# Shaping a minibinder for Csx16

The target is Csx16, a CRISPR-associated protein from Pseudomonadota; the sequence used may be a single domain.

Target sequence: MTTYFVTRHPGAVEWARESGIAVDRQLAHMDIAEVKAGDCVIGTLPVHLAAEVCALGARYFHLALEIPPEWRGRELSAEDLRRFGARIVEYRVVEAGGETP

Starting minibinder, 64 residues: RFKKFTVENLEAEDGKPIIFTVYFDYDENMSEEQLEAAAEQFSDVLREAEKQGDGYIGIIRINQ

Backbone model:
Amino acid sequence: MTTYFVTRHPGAVEWARESGIAVDRQLAHMDIAEVKAGDCVIGTLPVHLAAEVCALGARYFHLALEIPPEWRGRELSAEDLRRFGARIVEYRVVEAGGETP
Amino acid sequence: RFKKFTVENLEAEDGKPIIFTVYFDYDENMSEEQLEAAAEQFSDVLREAEKQGDGYIGIIRINQ
Repeated sequence: MTTYFVTRHPGAVEWARESGIAVDRQLAHMDIAEVKAGDCVIGTLPVHLAAEVCALGARYFHLALEIPPEWRGRELSAEDLRRFGARIVEYRVVEAGGETP
Repeated sequence: RFKKFTVENLEAEDGKPIIFTVYFDYDENMSEEQLEAAAEQFSDVLREAEKQGDGYIGIIRINQ
């Protein structure tokens, strides 16, 4: 079991450490290619990638933030993450398959 | 193009499942900028779902 933090924010691992969250590896933003069943993924993924994480048998933990509009697209420090109310919430995301094949 | 996702908040109080639906206008050729916008919209949906509670329906649309 490996815990990944999938983020482009340079302070994310430091923020996690300060928050008592165990992170084994930081991965590039939206890069889930290494994720396997039994792993944990923390990040701010779009819904379809969060669903892929869950479909692999991994757990998805959303990094909830209140990012001001002027900060969107910017790299955030650990201080910025704390300032913007960073917290972790586990979601199960499942793509509705609709009808059978 | 709309894909439908069921999302469950697993930190909801015992006996009070919070489950909501997200519709996503998906394009397999989305740019990095479009993927970033989709991620931001999903975060917005999750925040709104926390306010509205069980049964919320969110829509993520990447137009242009």

The site includes an exposed target strand, from Arg87 to Gly97, that pairs with the binder's first strand. Beside it, target Pro46, Val47 and His48 form a patch facing the binder's sheet and helix.

All structures and binding outcomes here are computed, not measured. Each candidate is built on the running best, initially the starting design, and compared with it. Only improvements are carried forward.

## V7Q + I60Y

Binder Val7, in the first strand, rests against target Tyr91 and Val93, while Ile60, in the third, meets target Val47. Is this pair a gain, a loss or a wash?

Prediction: A large loss. Gln7 keeps only Val93, and Tyr60 makes no lasting contact. A polar amide and a bulky ring probably suit this nonpolar surface poorly, though their effects cannot be separated.

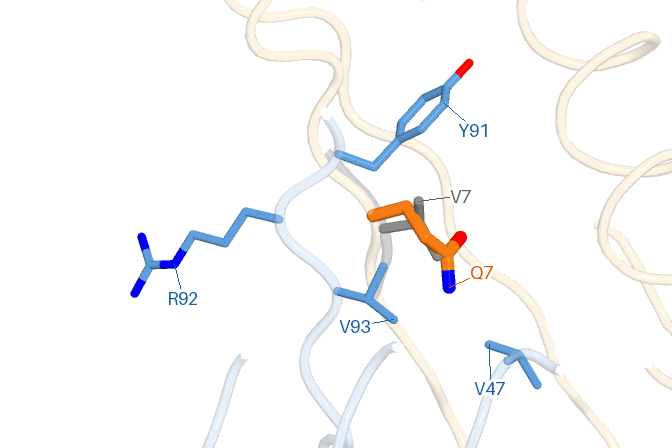
V7Q, with the old side chain gray, the new one orange, and target Val47, Tyr91, Arg92 and Val93 blue. In every panel, a dashed line is a polar contact in that particular model; the text counts only contacts that most of the models share.

## V7A + I60G

The same two binder residues, covering target Tyr91, Val93 and Val47, now shrink. Does that reduce affinity?

Prediction: Yes, modelled affinity falls. Ala7 only grazes the target strand and Gly60 loses Val47. The helix picks up contacts, but these apparently cannot replace the missing hydrophobic bulk.

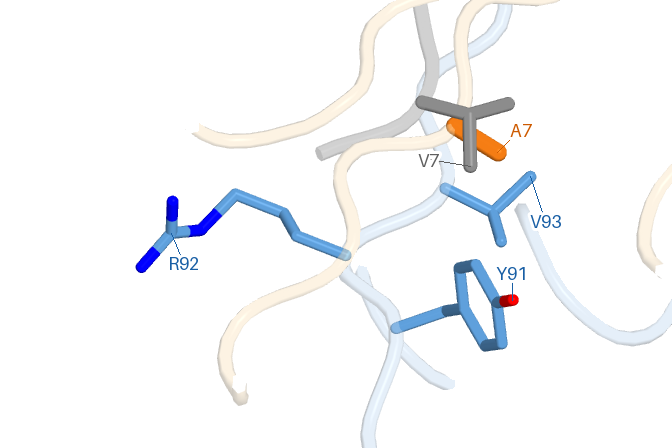
V7A beside target Tyr91, Arg92 and Val93.

## E8D + L46I

Binder Glu8 forms a backbone hydrogen bond and a salt bridge with target Arg92. Leu46, on the helix, lies against target His62 and Tyr91. Do these substitutions improve or worsen binding?

Prediction: Neither; they look neutral. Asp8 keeps the backbone bond without the salt bridge, and Ile46 retains both partners. The bridge seems dispensable.

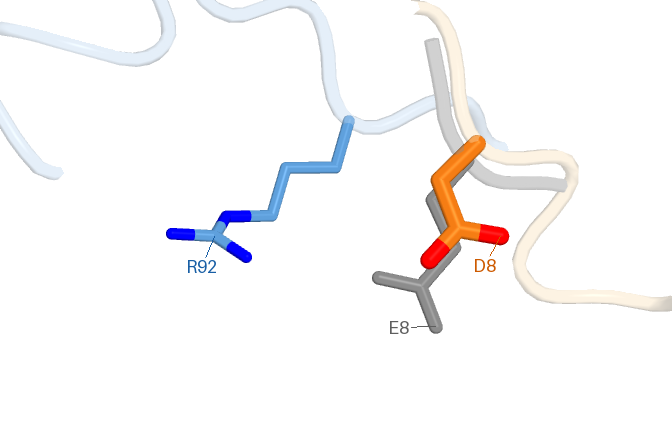
E8D opposite target Arg92.

## K3L + E8R

In the binder's first strand, Lys3 brushes target Glu95, and Glu8 pairs with target Arg92. Would you tag this candidate better, worse or a tie?

Prediction: A tie. Leu3 stays peripheral, and Arg8 holds only the backbone bond. Tolerance of a charge reversal suggests that strand pairing matters more here than charge.

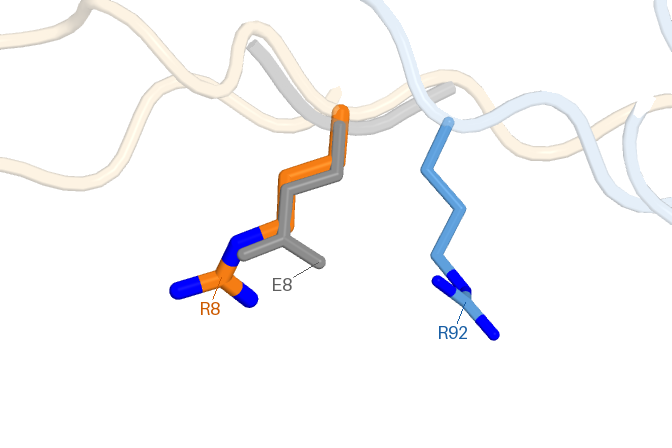
E8R opposite target Arg92.

## K3R + Y26E

Binder Lys3 hardly reaches target Glu95, while loop residue Tyr26 leans on target His48. Gain, loss or wash?

Prediction: A wash. Arg3 forms a salt bridge with Glu95, and Glu26 nearly loses His48. The changes may cancel, or both may matter little.

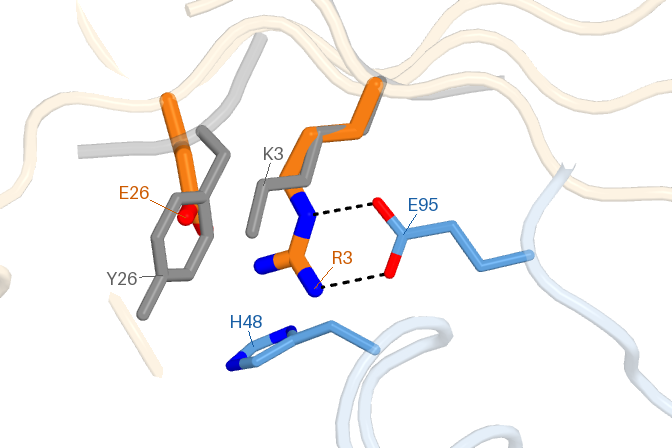
K3R and Y26E with target Glu95 and His48.

## L10A + E36D

Binder Leu10, in a loop, bonds to the backbone of target Glu90 and lies along Glu90, Tyr91 and Arg92. The helix's Glu36 pairs with target Arg8. Does shortening both reduce affinity?

Prediction: No, it is expected to stay about level. Ala10 keeps only Glu90, backbone bond included. Asp36 retains the salt bridge and adds a hydrogen bond to target His29, possibly offsetting the lost contacts.

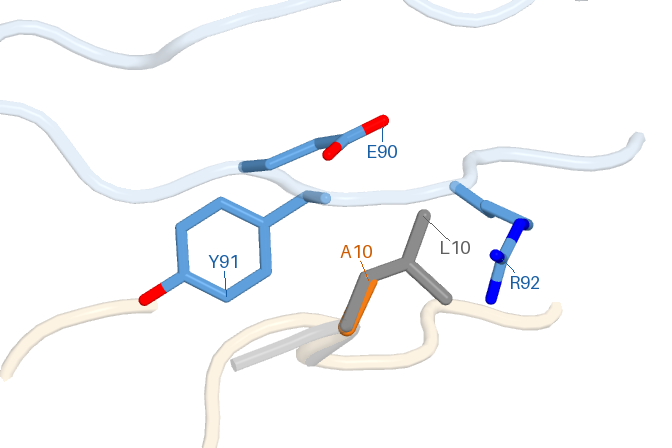
L10A beside target Glu90, Tyr91 and Arg92.

## E11D + N63A

Binder loop residue Glu11 touches target Val89 and hydrogen-bonds to the backbone of Glu90. Binder Asn63 has no regular target partner. Does binding improve or worsen?

Prediction: Neither. Asp11 keeps both interactions, though it sits near the like charge of Glu90, and Ala63 stays uninvolved. The shorter acid apparently does the same job.

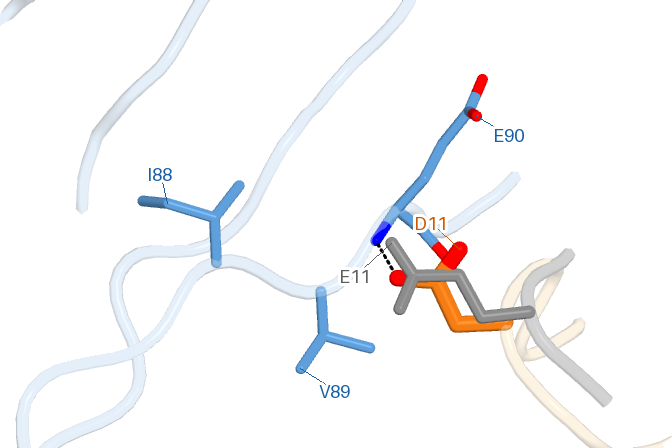
E11D near target Ile88, Val89 and Glu90.

## E11Q + L35W

Binder Glu11, beside target Val89 and Glu90, loses its charge, while the helix's Leu35, against target Met30, grows. Better, worse or a tie?

Prediction: A tie. Gln11 shifts its hydrogen bond to the backbone of target Ile88. Trp35 leaves Met30 for target His29, Pro46 and Leu49, seemingly an even trade.

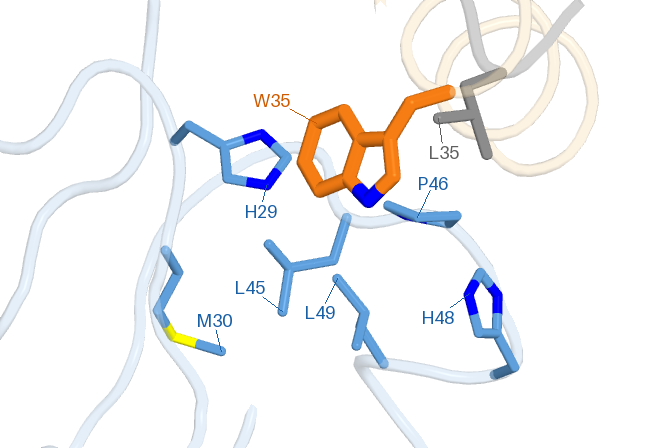
L35W among target His29, Met30, Pro46 and Leu49.

## Y26H + E50H

Binder Tyr26 contacts target His48, and the helix's Glu50 forms a salt bridge with target Arg87. Are two histidines a gain, a loss or a wash?

Prediction: A wash. His26 loses its partner and His50 only skims Arg87, suggesting that neither original contact is essential.

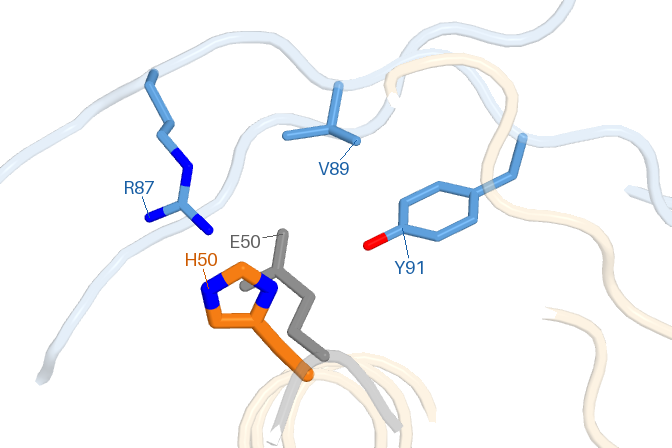
E50H near target Arg87, Val89 and Tyr91.

## E11S + D44E

Binder Glu11 meets target Val89 and the Glu90 backbone, while the helix's Asp44 just reaches target Arg72. Does this pair reduce affinity?

Prediction: No, computed affinity is about the same. Ser11 preserves both interactions, and Glu44 has no persistent partner. A small polar side chain seems sufficient at position 11.

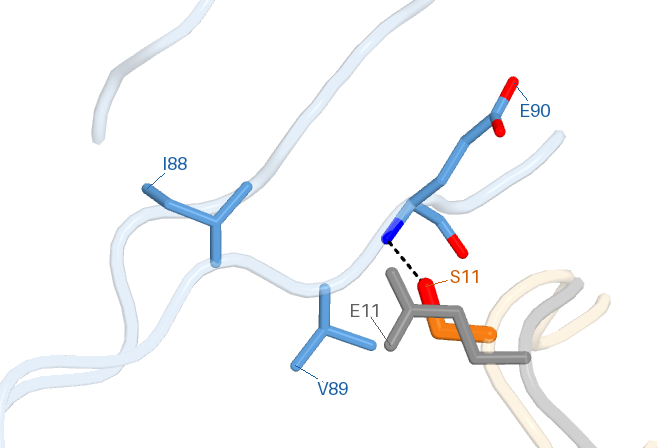
E11S beside target Ile88, Val89 and Glu90.

## Y26A + A38V

Binder Tyr26 rests on target His48, and the helix's Ala38 grazes target Pro46. Better, worse or a tie?

Prediction: A tie. Ala26 gives up His48. Val38 settles against Pro46 while binder Phe42 loses that contact, so the packing may simply be redistributed.

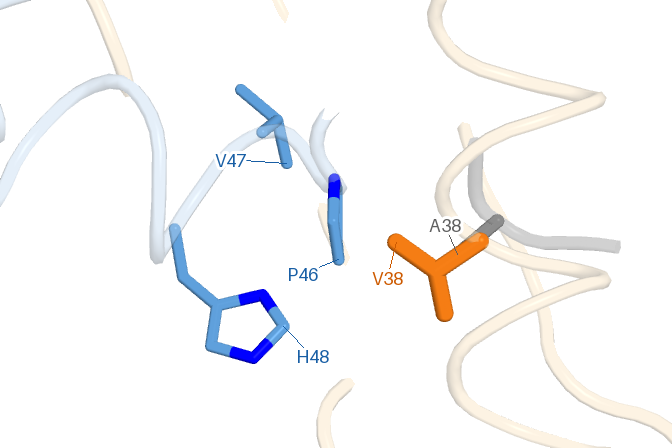
A38V facing target Pro46, Val47 and His48.

## T6I + E40D

Binder Thr6 pairs backbone to backbone with target Val94, while the helix's Glu40 brushes target Gly73. Gain, loss or wash?

Prediction: A gain, and this becomes the running best. Ile6 keeps the backbone bond and Asp40 has no stable contact, so the contacts offer little explanation. Isoleucine may suit the nonpolar neighbourhood of Val94, but either substitution could be responsible.

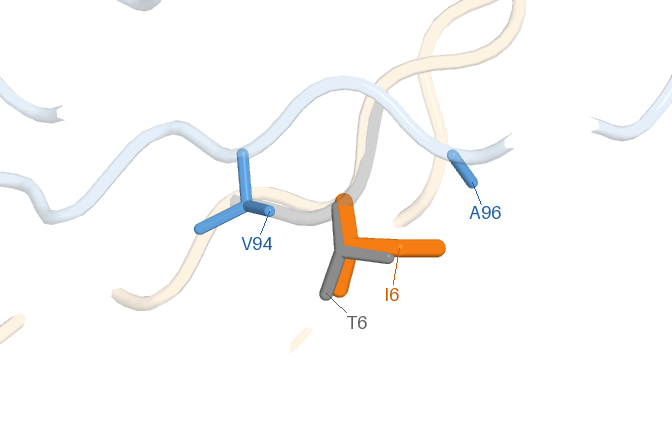
T6I opposite target Val94 and Ala96.

## F2E + E8Y

Binder Phe2, near the chain's start, has no consistent target contact, and Glu8 pairs with target Arg92. Does replacing them reduce affinity?

Prediction: Yes, predicted affinity drops. Glu2 finds no partner, and Tyr8 keeps the backbone bond and lies against Arg92 without a salt bridge. Binder Arg47 also loses a bridge to target Glu66. Since Asp8 and Arg8 are tolerated, losing the Arg92 bridge is an unlikely explanation by itself.

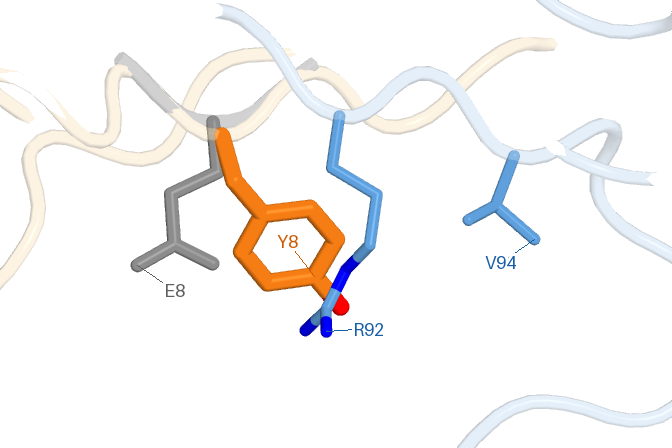
E8Y beside target Arg92 and Val94.

## F5M + L35F

Binder Phe5, in the first strand, sits among target Val47, His48, Ala51, Val93 and Glu95. Leu35 touches target Met30. Does this pair improve or worsen binding?

Prediction: It greatly worsens modelled binding. Met5 loses Val93, and Phe35 moves to target Pro46 and Leu49. Tryptophan makes a similar move without evident harm, so suspicion falls on losing the Phe5 ring, which spans the target's helix and strand.

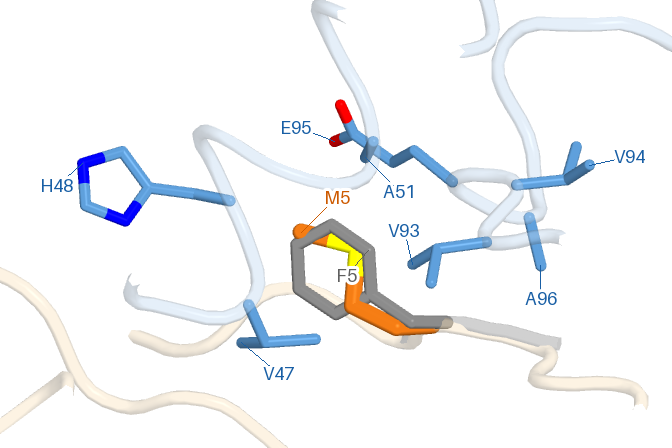
F5M among target Val47, His48, Ala51, Val93 and Glu95.

## L10S + A38P

Binder Leu10 lies along target Glu90 to Arg92, with a backbone bond to Glu90. Ala38 lightly touches target Pro46. Better, worse or a tie?

Prediction: Worse. Neither new residue holds a target contact, so even the backbone bond that Ala10 preserves is gone. Serine may loosen the loop, and proline, lacking a backbone NH, may distort the helix.

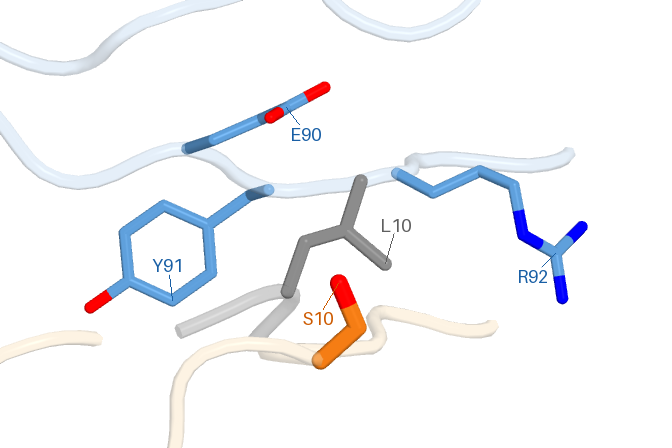
L10S near target Glu90, Tyr91 and Arg92.

## I6L + I60L

Binder Ile6 bonds to the backbone of target Val94, and Ile60 meets target Val47. Are two leucines a gain, a loss or a wash?

Prediction: A loss. Leu6 keeps the bond and touches target Ala96, but Leu60 scarcely reaches Val47. The binder's N-terminal end gains contacts, while its helix loses salt bridges to target Arg72 and Glu66. Both strands may prefer isoleucine's branching near the backbone.

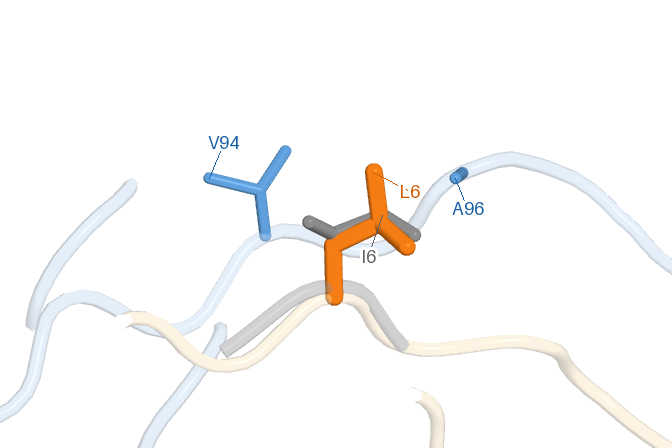
I6L opposite target Val94 and Ala96.

## E36D + V45I

On the binder's helix, Glu36 pairs with target Arg8 and touches target Met30, while Val45 has no regular target contact. Do these substitutions reduce affinity?

Prediction: No, predicted affinity rises, making this the running best. Asp36 keeps Arg8 and hydrogen-bonds to target His29. Binder Phe2 and Lys4 gain backbone bonds to target Glu99 and Gly97, respectively. Ile45 stays off the interface, but E36D only ties when paired with L10A, so either Ile45 may help indirectly or Ala10 may mask a benefit.

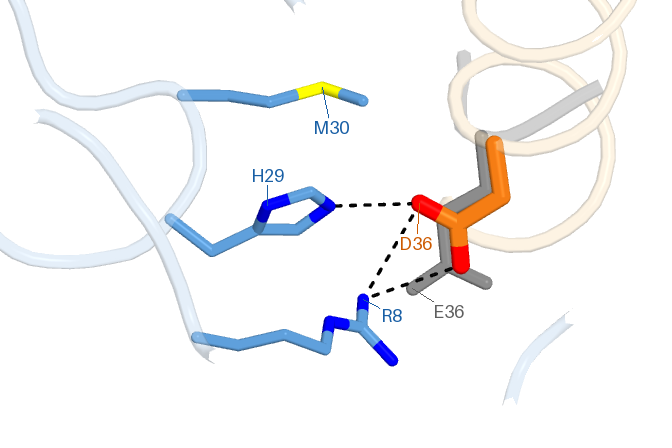
E36D with target Arg8, His29 and Met30.

## I6T + F24S

Binder Ile6 now touches target Ala96 as well as bonding to Val94. Phe24, in the second strand, covers target Val47 and His48. Does binding improve or worsen?

Prediction: It is expected to worsen sharply. Thr6 keeps only the backbone bond, Ser24 merely skims Val47, and the new bonds from binder Phe2 and Lys4 disappear. Uncovering the nonpolar patch is a likely cost, though reverting position 6 may contribute.

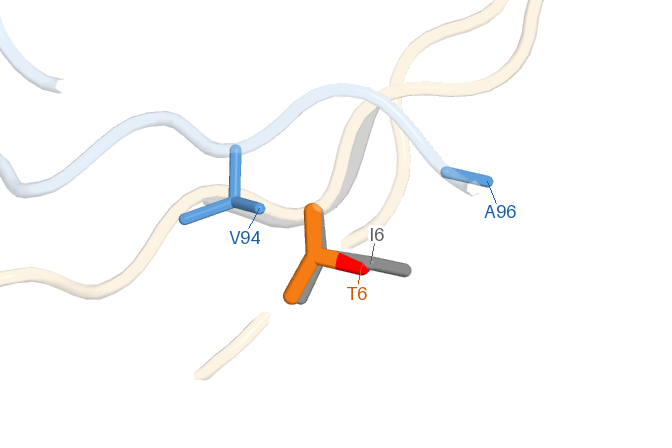
I6T opposite target Val94 and Ala96.

## E8K + A39F

Binder Glu8 pairs with target Arg92, and the helix's Ala39 sits against target Pro46. Better, worse or a tie?

Prediction: Far worse. Lys8 keeps the backbone bond but brings positive charge near Arg92, while Phe39 spreads over target Thr44, Leu45 and Pro46. Since E8R is tolerated, crowding by the ring seems the likelier cause, although repulsion may add to it.

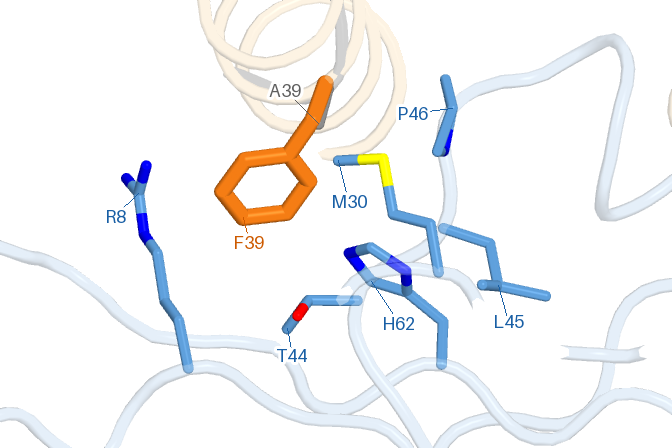
A39F against target Thr44, Leu45 and Pro46.

## The final design: T6I + E36D + E40D + V45I

The best design overall carries these four substitutions. It is predicted to bind far better than the starting design, with a confidently modelled interface.

Final sequence: RFKKFIVENLEAEDGKPIIFTVYFDYDENMSEEQLDAAADQFSDILREAEKQGDGYIGIIRINQ

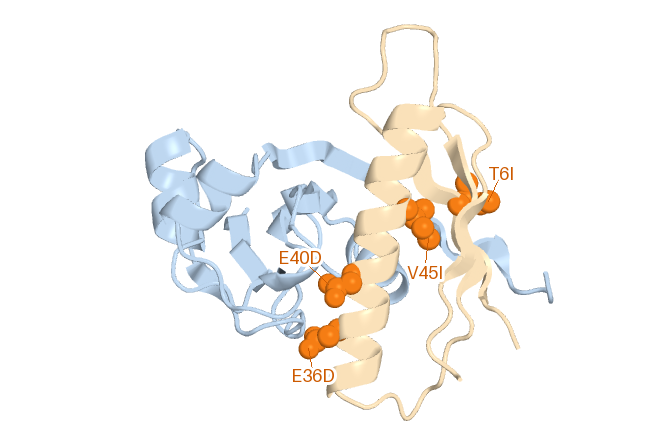
The final complex, with the target pale blue, the binder pale orange and the substituted side chains as orange spheres.

## What Csx16 wants from a binder

The predictions favor a binder strand that pairs with the target's backbone from Glu90 to Gly97, backed by hydrophobic cover over target Val47, His48, Tyr91 and Val93. On the binder, that means aromatic rings at 5 and 24, and branched nonpolar residues such as Ile6, Val7 and Ile60. Because substitutions come in pairs, each individual preference is an inference.

Along the binder's helix, the favored arrangement has a small Ala39 against target Pro46, Phe42 over the same patch, an aliphatic residue at 46, and Asp36 reaching target Arg8 and His29. Asp40 and Ile45 accompany the gains without lasting target contacts. Binder positions 3, 11, 26 and 50 look permissive, and the salt bridges to target Arg87 and Arg92 appear optional.

The predictions discourage shrinking the central hydrophobic residues or making them polar, adding bulk at 39, putting proline in the helix, and losing the backbone bond at 10.